# Editing a nanobody against meiotic coiled-coil protein 1

A glutamate on a beta strand stood out at this site on meiotic coiled-coil protein 1 from Nototheniidae, placing a negative charge beside a patch of hydrophobic side chains. All structures and binding outcomes described here were predicted by a model rather than measured.

Target sequence: MAGVMRLLVILEEDSRIKLELPNGIPSSVDEVIQEIKNFCGLTNDIRLQYKDADFGTWVNLTSTSELKDLATLKVINVVPSDFILRASGILCG

Starting nanobody: QVQLQESGGGLVQPGGSLRLSCAASGTTVGRNYMGWYRQAPGKERELVASIYGVGGTNYAESVEGRFTISRDNVKNTLYLQMNSLKPEDTAMYYCRDRNGSSWGQGTQVTVSS

Backbone model:
């Protein structure tokens, strides 16, 4: 039981998906993101927010140490700041 | 680039049925998070039903038990079977790959006696 992590993933207002991570929380936020993308069928870049108990609002998830069993994660599409930065003068290639 | 073409709307009496279709290209309907959305006059666009990567589904409370989302991976087509239709289901219906950026023209569903 200590290895299983249950997450509620919110993709949009009426889209809430239960995801179980049988080996617990991965070591990085990027791995959590990849699990969510694979399970839900998302191909674009995303970031995650969690409901912070102290601030009572959604805050960006930057470390998996902030996750607990039964956590709720909101999926946010990443505006392509890398693309905007590349278009403004740091284009690869 | 993702292209989605909705069809199958029309005028139907309360209690009737319609099946909407969404022919897709530039996306893999059998893998990607796909959804049906609707917008009634004067209201915000809302999610009606979605089907996600591993095949699970999600429904708005107002349509659960009456609507069924499905997909045909060979035809790369998303469907919405709409049964027991009510006047409040009257709206323009759109399909969407959540990974895409554009909304199509949609297909009109009108439930009226």
């Amino acid at each position: 039981m200590a290895g299983v992590m249950r997450l509620l993933v919110i993709l949009e207002e009426d889209s809430r998906i239960k995801l179980e991570l049988p080996n617990g929380i991965p070591s990085s936020v990027d791995e959590v993101i990849q699990e969510i993308k694979n399970f839900c069928g998302l191909t674009n870049d995303i970031r995650l927010q969690y409901k912070d108990a102290d601030f009572g609002t959604w805050v960006n998830l930057t470390s998996t140490s902030e996750l607990k069993d039964l956590a709720t994660l909101k999926v946010i599409n990443v505006v392509p700041s890398d693309f905007i930065l590349r278009a403004s003068g740091i284009l690869c290639g | 680039q993702v292209q989605l073409q909705e069809s199958g709307g029309g005028l139907v009496q309360p209690g009737g049925s319609l099946r909407l279709s969404c022919a897709a290209s530039g996306t893999t309907v059998g893998r990607n998070y796909m959804g049906w959305y609707r917008q009634a006059p004067g209201k915000e666009r809302e999610l009606v039903a979605s089907i996600y990567g591993v095949g699970g589904t999600n429904y708005a409370e107002s349509v659960e038990g009456r609507f069924t989302i499905s997909r045909d991976n060979v035809k790369n087509t998303l469907y919405l079977q709409m049964n027991s239709l009510k006047p409040e289901d009257t709206a323009m219906y759109y399909c969407r790959d959540r990974n895409g950026s554009s909304w199509g023209q949609g297909t009109q569903v009108t439930v009226s006696s």

Numbering is sequential along each chain and follows no antibody scheme. In the starting model, that glutamate, Glu12, hydrogen-bonded to the binder's Tyr33 and Tyr37. Each design was compared with the parent sequence, meaning the best one so far, and its edits were carried forward only if it came out ahead.

## Design 1: Asn99 to Gln

The binder's Asn99, in CDR3, was lengthened to Gln. It had hydrogen-bonded to the target backbone at Gly41 and Thr43 and rested against Leu42 and Thr43. Predicted binding was sharply reduced, and the model found no reliable placement for the nanobody. In this sequence, the longer side chain may have pushed the amide past its partners.

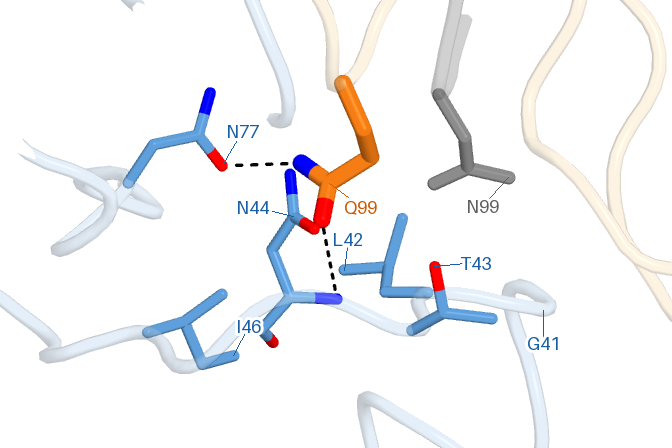
Asn99 to Gln, with the old side chain gray, the new one orange, and target residues including Gly41, Leu42 and Thr43 blue. Here and below, any dashes link polar atoms that lie close in one sampled model; the text follows the consensus of the predictions, so the two can differ.

## Design 2: Tyr33 to Leu, Tyr52 to Phe, Asn99 to Asp

Tyr33 in CDR1 became Leu, Tyr52 in CDR2 became Phe, and Asn99, on the target's Gly41 loop, became Asp. Tyr33 had touched target Leu11 and Leu42 and hydrogen-bonded to Glu12, Ser15 and the Gly41 backbone. Tyr52 had covered target Ile17, Phe39 and Cys40. The design came out far behind in the prediction, without a convincing complex. Each edit removed a hydrogen-bond donor, but none could be blamed individually.

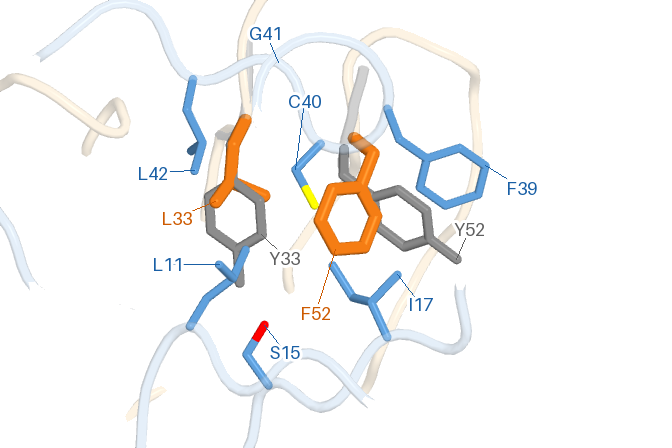
Tyr33 to Leu and Tyr52 to Phe, overlaid on the parent pose near target Leu11, Ser15 and Ile17.

## Design 3: Gly53 to His

His replaced Gly53 in CDR2, whose backbone had hydrogen-bonded to that of target Cys40. Computed binding went down steeply, and the binding mode became uncertain. Such a close backbone approach probably left little room for a ring.

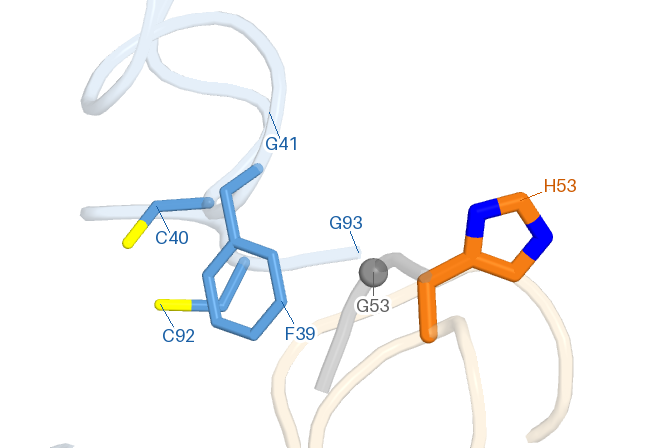
Gly53 to His beside target Phe39, Cys40 and Gly41.

## Design 4: Gly56 to Asn, Gly100 to Tyr

Gly56 in CDR2 became Asn, and Gly100 in CDR3 became Tyr. Neither glycine had kept contact with the target. Predicted binding was improved, and both edits entered the parent sequence.

Asn56 only grazed target Phe39, as Tyr100 did target Asn44. Meanwhile, binder Gly53 lost its bond to Cys40, and binder Val54 let go of Phe39. These contacts did not explain the gain, although replacing flexible glycines might have steadied the loops.

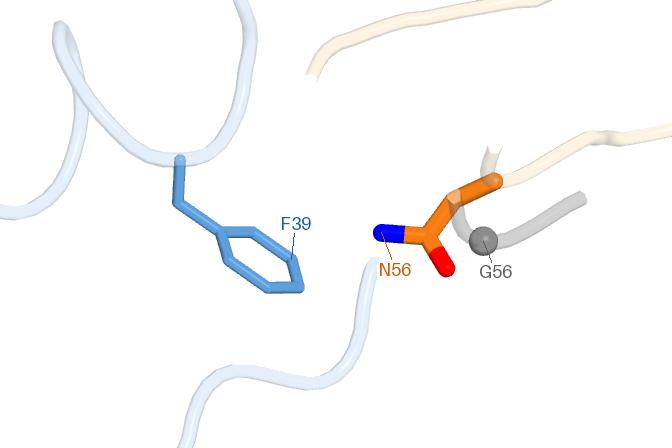
Gly56 to Asn near target Phe39.

## Design 5: Arg98 to Trp

Arg98 in CDR3 was changed to Trp. It had leaned on target Leu11 and hydrogen-bonded to that residue's backbone and to Asn77. The edit was predicted to be advantageous and was kept.

Trp98 preserved the bond to Leu11, bonded to Asn77 through its own backbone, and settled against target Leu42, Ile46, Val75 and Asn77. Binder Tyr33 also gained packing against Glu12 and Ile17. The indole likely suited this largely hydrophobic patch better than a charged group, while still offering a donor.

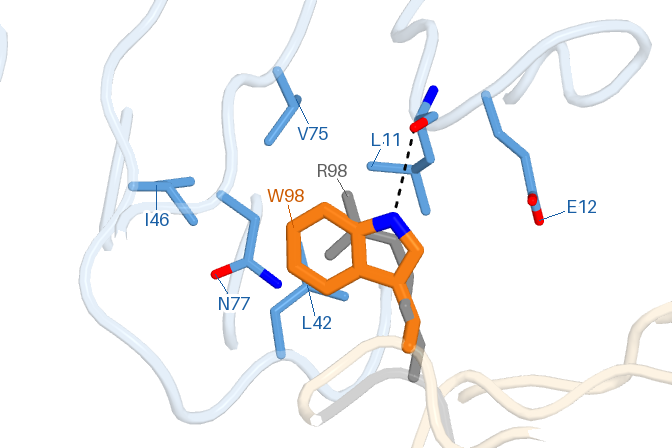
Arg98 to Trp among target Leu11, Leu42, Ile46, Val75 and Asn77.

## Design 6: Tyr33 to His, Ser50 to Val, Ser101 to Asp

The binder's Tyr33 became His, Ser50 became Val, and Ser101 became Asp. Tyr33 had engaged target Leu11, Glu12, Ser15, Ile17 and Gly41. Ser50 in CDR2 had brushed target Ser15, and Ser101 in CDR3 had no regular partner. Together the edits were predicted to be highly damaging, leaving no dependable pose. His may have been too short to replace the tyrosine hydroxyl, though the other edits could have contributed.

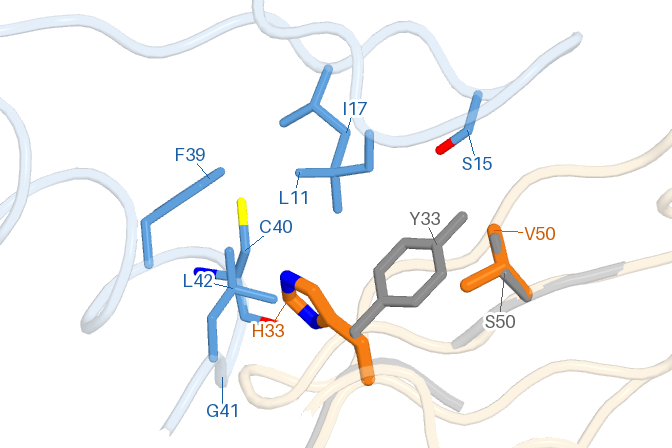
Tyr33 to His and Ser50 to Val, overlaid on the parent pose near target Leu11, Ser15 and Ile17.

## Design 7: Thr28 to Asp

Asp replaced Thr28, a CDR1 residue with no lasting target contact. This design came out behind in the prediction. Asp28 found no partner either, but binder Arg31 lost its bond to the target's Asn38 backbone, Tyr33 its packing on Glu12, and Asn99 its bond to the Thr43 side chain. The effect was presumably indirect.

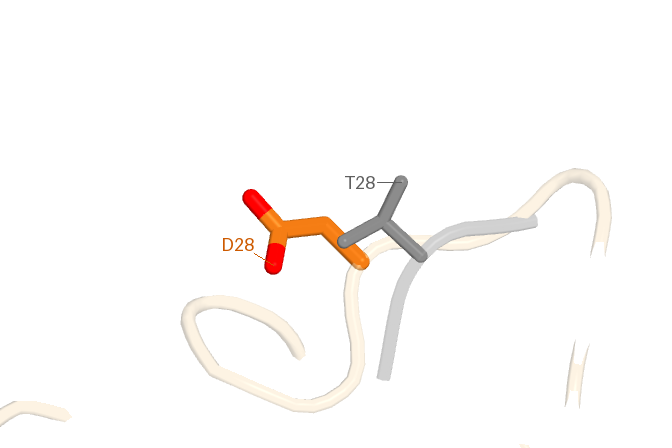
Thr28 to Asp, with no target residue near enough to draw.

## Design 8: Asn99 to Asp

Binder Asn99, by now in contact with the target loop from Gly41 through Asn44, was changed to Asp. Predicted binding was greatly reduced, and the model could not settle on a complex. Asp has nearly the same shape, so the likely problem was a charged side chain unable to donate hydrogen bonds to backbone carbonyls.

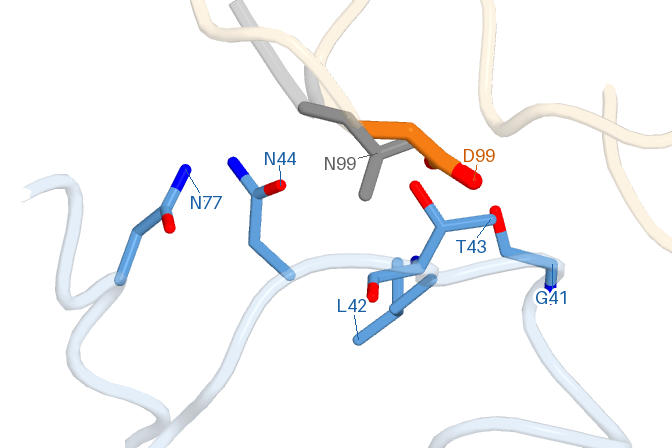
Asn99 to Asp, overlaid on the parent pose beside target Gly41 through Asn44.

## Design 9: Tyr52 to Glu, Gly53 to Leu, Tyr100 to Lys

Binder Tyr52, which lay on target Ile17 and Cys40, became Glu. Gly53, lightly touching target Phe39 and Cys40, became Leu, and Tyr100, at the edge of target Asn44, became Lys. Computed binding fell a long way, with no trustworthy pose. A charge on a hydrophobic surface and crowding at position 53 were plausible causes that could not be separated.

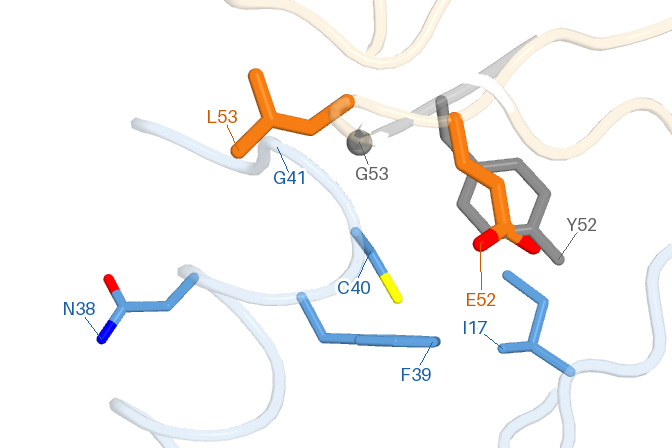
Tyr52 to Glu and Gly53 to Leu, overlaid on the parent pose near target Ile17, Phe39 and Cys40.

## Design 10: Tyr33 to Val

Val replaced binder Tyr33, whose side chain had rested on target Leu11, Glu12 and Ile17 and hydrogen-bonded to Glu12 and Ser15. The edit was predicted to be severely damaging, and no clear interface emerged. Val probably lacked the reach for either job, consistent with the designs carrying Leu or His here.

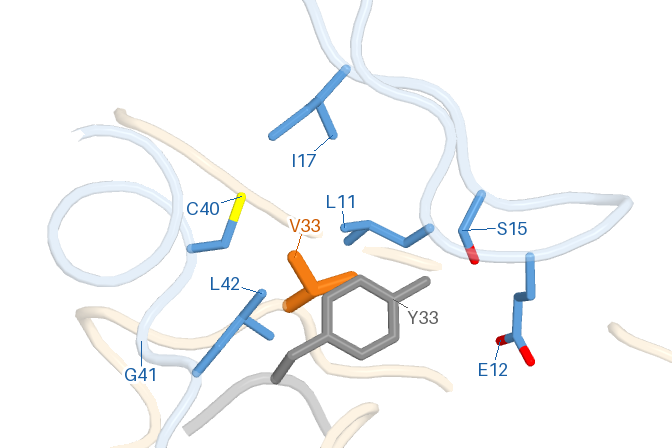
Tyr33 to Val facing target Leu11, Glu12, Ser15 and Ile17.

## Design 11: Arg31 to Tyr

Arg31 in CDR1, which had hydrogen-bonded to the backbone of target Asn38, became Tyr. The prediction put this design far behind and left its placement unresolved. A rigid ring may have been a poor substitute for a flexible, charged donor, though that bond alone hardly explained so large a loss.

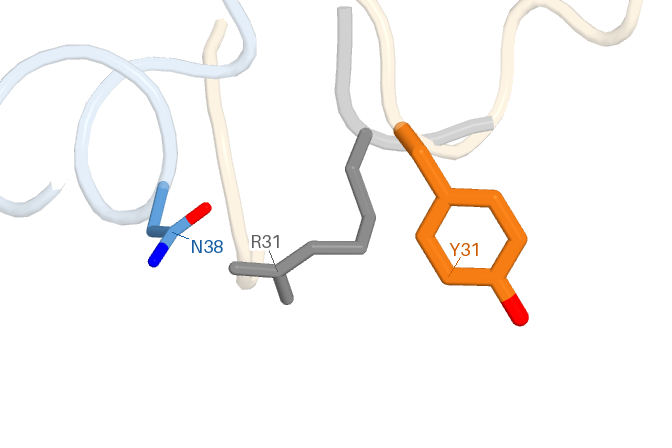
Arg31 to Tyr, overlaid on the parent pose beside target Asn38.

## Design 12: Ser102 to Asp

Ser102 in CDR3, which had no consistent target contact, was changed to Asp. Computed binding went down drastically, and the pose was unreliable. The contacts offered no explanation, although repulsion from the target's nearby Asp82 was a possibility.

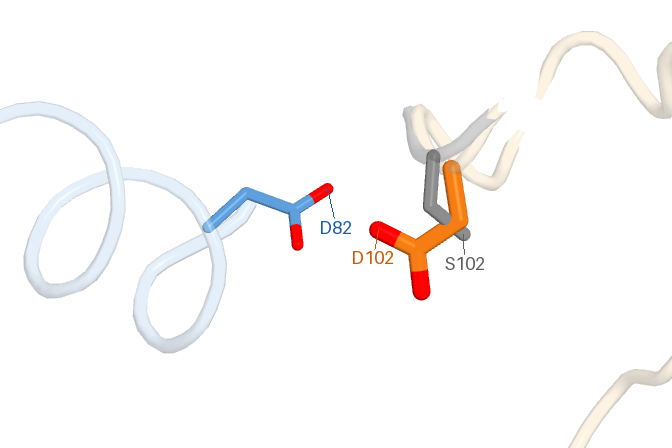
Ser102 to Asp, overlaid on the parent pose near target Asp82.

## Design 13: Ser101 to Arg

Arg replaced the binder's Ser101, likewise without a steady partner. Predicted binding was essentially unchanged, so the parent sequence kept Ser. Arg101 did not engage the target either and probably remained in solvent.

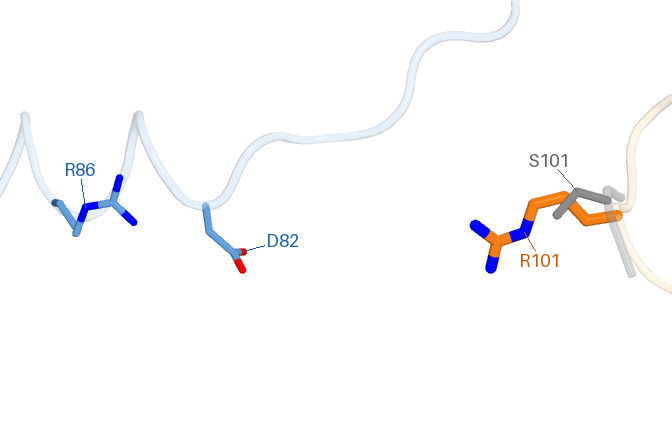
Ser101 to Arg with target Asp82 and Arg86.

## Design 14: Tyr52 to His

Binder Tyr52, resting on target Ile17 and Cys40, became His. The design finished far behind in the prediction. His52 retained Ile17 but lost Cys40, and binder Tyr33 slipped off Ile17. Gly53 and Val54 regained contact with target Cys40 and Phe39, respectively, without making up the loss. The smaller, more polar ring likely covered this hydrophobic surface less well.

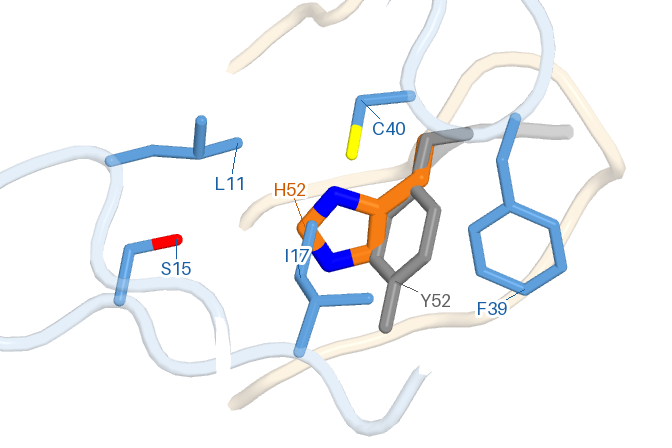
Tyr52 to His near target Ile17, Phe39 and Cys40.

## Design 15: Arg31 to Ser, Tyr52 to Phe, Trp98 to Tyr

Binder Arg31 became Ser, Tyr52 became Phe, and Trp98 became Tyr. They had met, respectively, the target's Asn38, its Ile17 and Cys40, and the patch around Leu42 and Val75. Predicted binding was heavily reduced, with no well-defined complex. Tyr may have covered less of the patch than Trp, but its share of the loss was unknown.

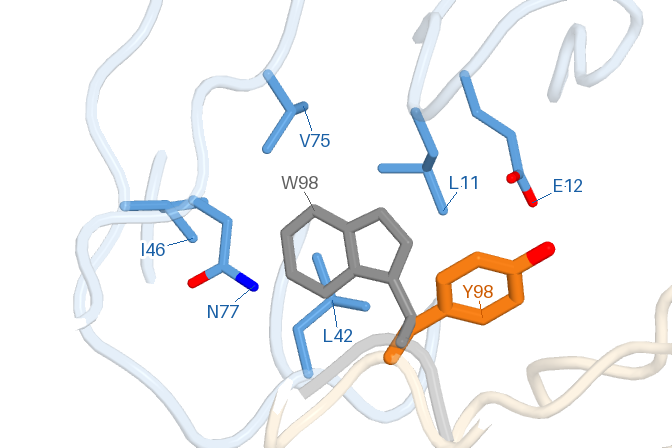
Trp98 to Tyr, overlaid on the parent pose among target Leu42, Ile46 and Val75.

## Design 16: Gly53 to Val, Asn58 to His, Trp98 to Ser

Val replaced Gly53 beside target Phe39 and Cys40. His replaced Asn58 in CDR2, which had bonded to the target's Asp14 backbone, and Ser replaced Trp98 on the hydrophobic patch. The combination was predicted to be very damaging, and the nanobody could not be placed with confidence. Losing the indole was a reasonable suspect, as were both CDR2 edits.

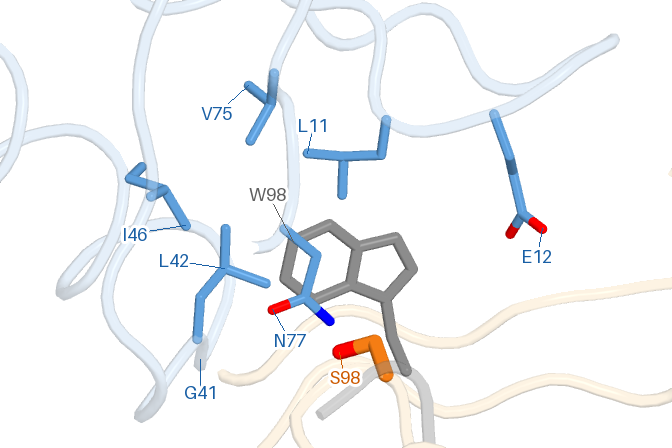
Trp98 to Ser, overlaid on the parent pose among target Leu11, Leu42 and Val75.

## Design 17: Thr28 to Asp, Val54 to Ser, Asn99 to Gln

Binder Thr28 became Asp and Val54 became Ser, neither having held a target contact in the parent sequence. Asn99, on the target's Gly41 loop, became Gln. Computed binding went up, and all three edits were kept.

Ser54 lay against target Phe39 and bonded to it backbone to backbone. Gln99 touched target Leu42 and hydrogen-bonded to Asn77 and the Thr43 and Asn44 backbones, while Asp28 remained unengaged. Binder Tyr52 gained packing on Leu11 and bonds to Ser15 and the Arg16 backbone. In exchange, Arg31, Tyr33 and Trp98 released target Asn38, Ile17 and Ile46, respectively.

Asp28 and Gln99 had each reduced predicted binding alone, so context evidently mattered. Ser54, or the edits inherited since Gln99 was first tried, may have allowed a fit that suited the longer amide.

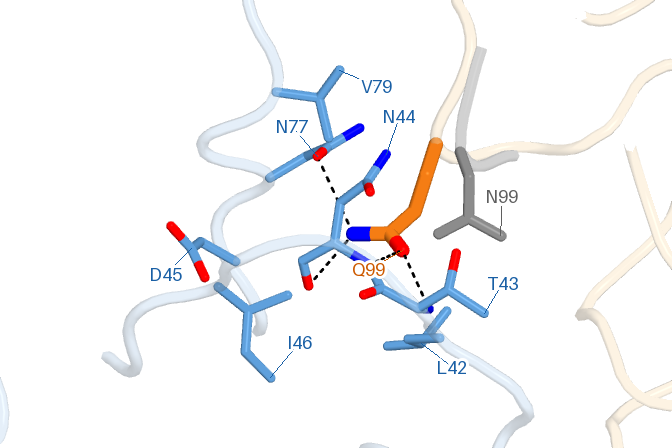
Asn99 to Gln, with the old binder overlaid on the new pose near target Leu42, Thr43, Asn44 and Asn77.

## The final sequence and what the target wants

Design 17 was the best overall, far ahead of the start in the prediction and with a confidently modelled interface. It carried Thr28 to Asp, Val54 to Ser, Gly56 to Asn, Arg98 to Trp, Asn99 to Gln and Gly100 to Tyr.

Final nanobody: QVQLQESGGGLVQPGGSLRLSCAASGTDVGRNYMGWYRQAPGKERELVASIYGSGNTNYAESVEGRFTISRDNVKNTLYLQMNSLKPEDTAMYYCRDWQYSSWGQGTQVTVSS

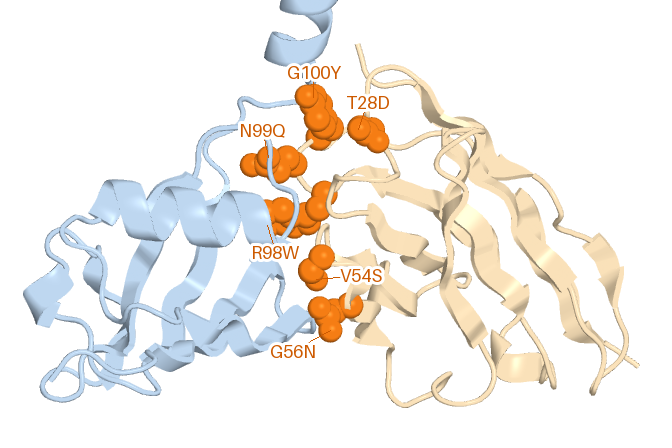
The final complex, with the target pale blue, the binder pale orange, and side chains that differ from the start as orange spheres.

The predictions favored large aromatics at the core of the binder's interface: Tyr33 reaching target Glu12 and Ser15, Tyr52 covering target Ile17 and Cys40, and Trp98 lying over target Leu11, Leu42 and Val75. They also favored a neutral amide at position 99, with Asn or Gln depending on context, and small residues at 53 and 54 against the target backbone at Cys40 and Phe39. Binder Tyr37, Leu47 and Asn58 completed the interface around target Glu12 and Asp14, though none was tested alone.

The predictions argued against shrinking those aromatics, adding bulk at 53, placing Asp at 99 or 102, or putting Tyr at 31. The case against smaller residues at 98 came only from combined edits.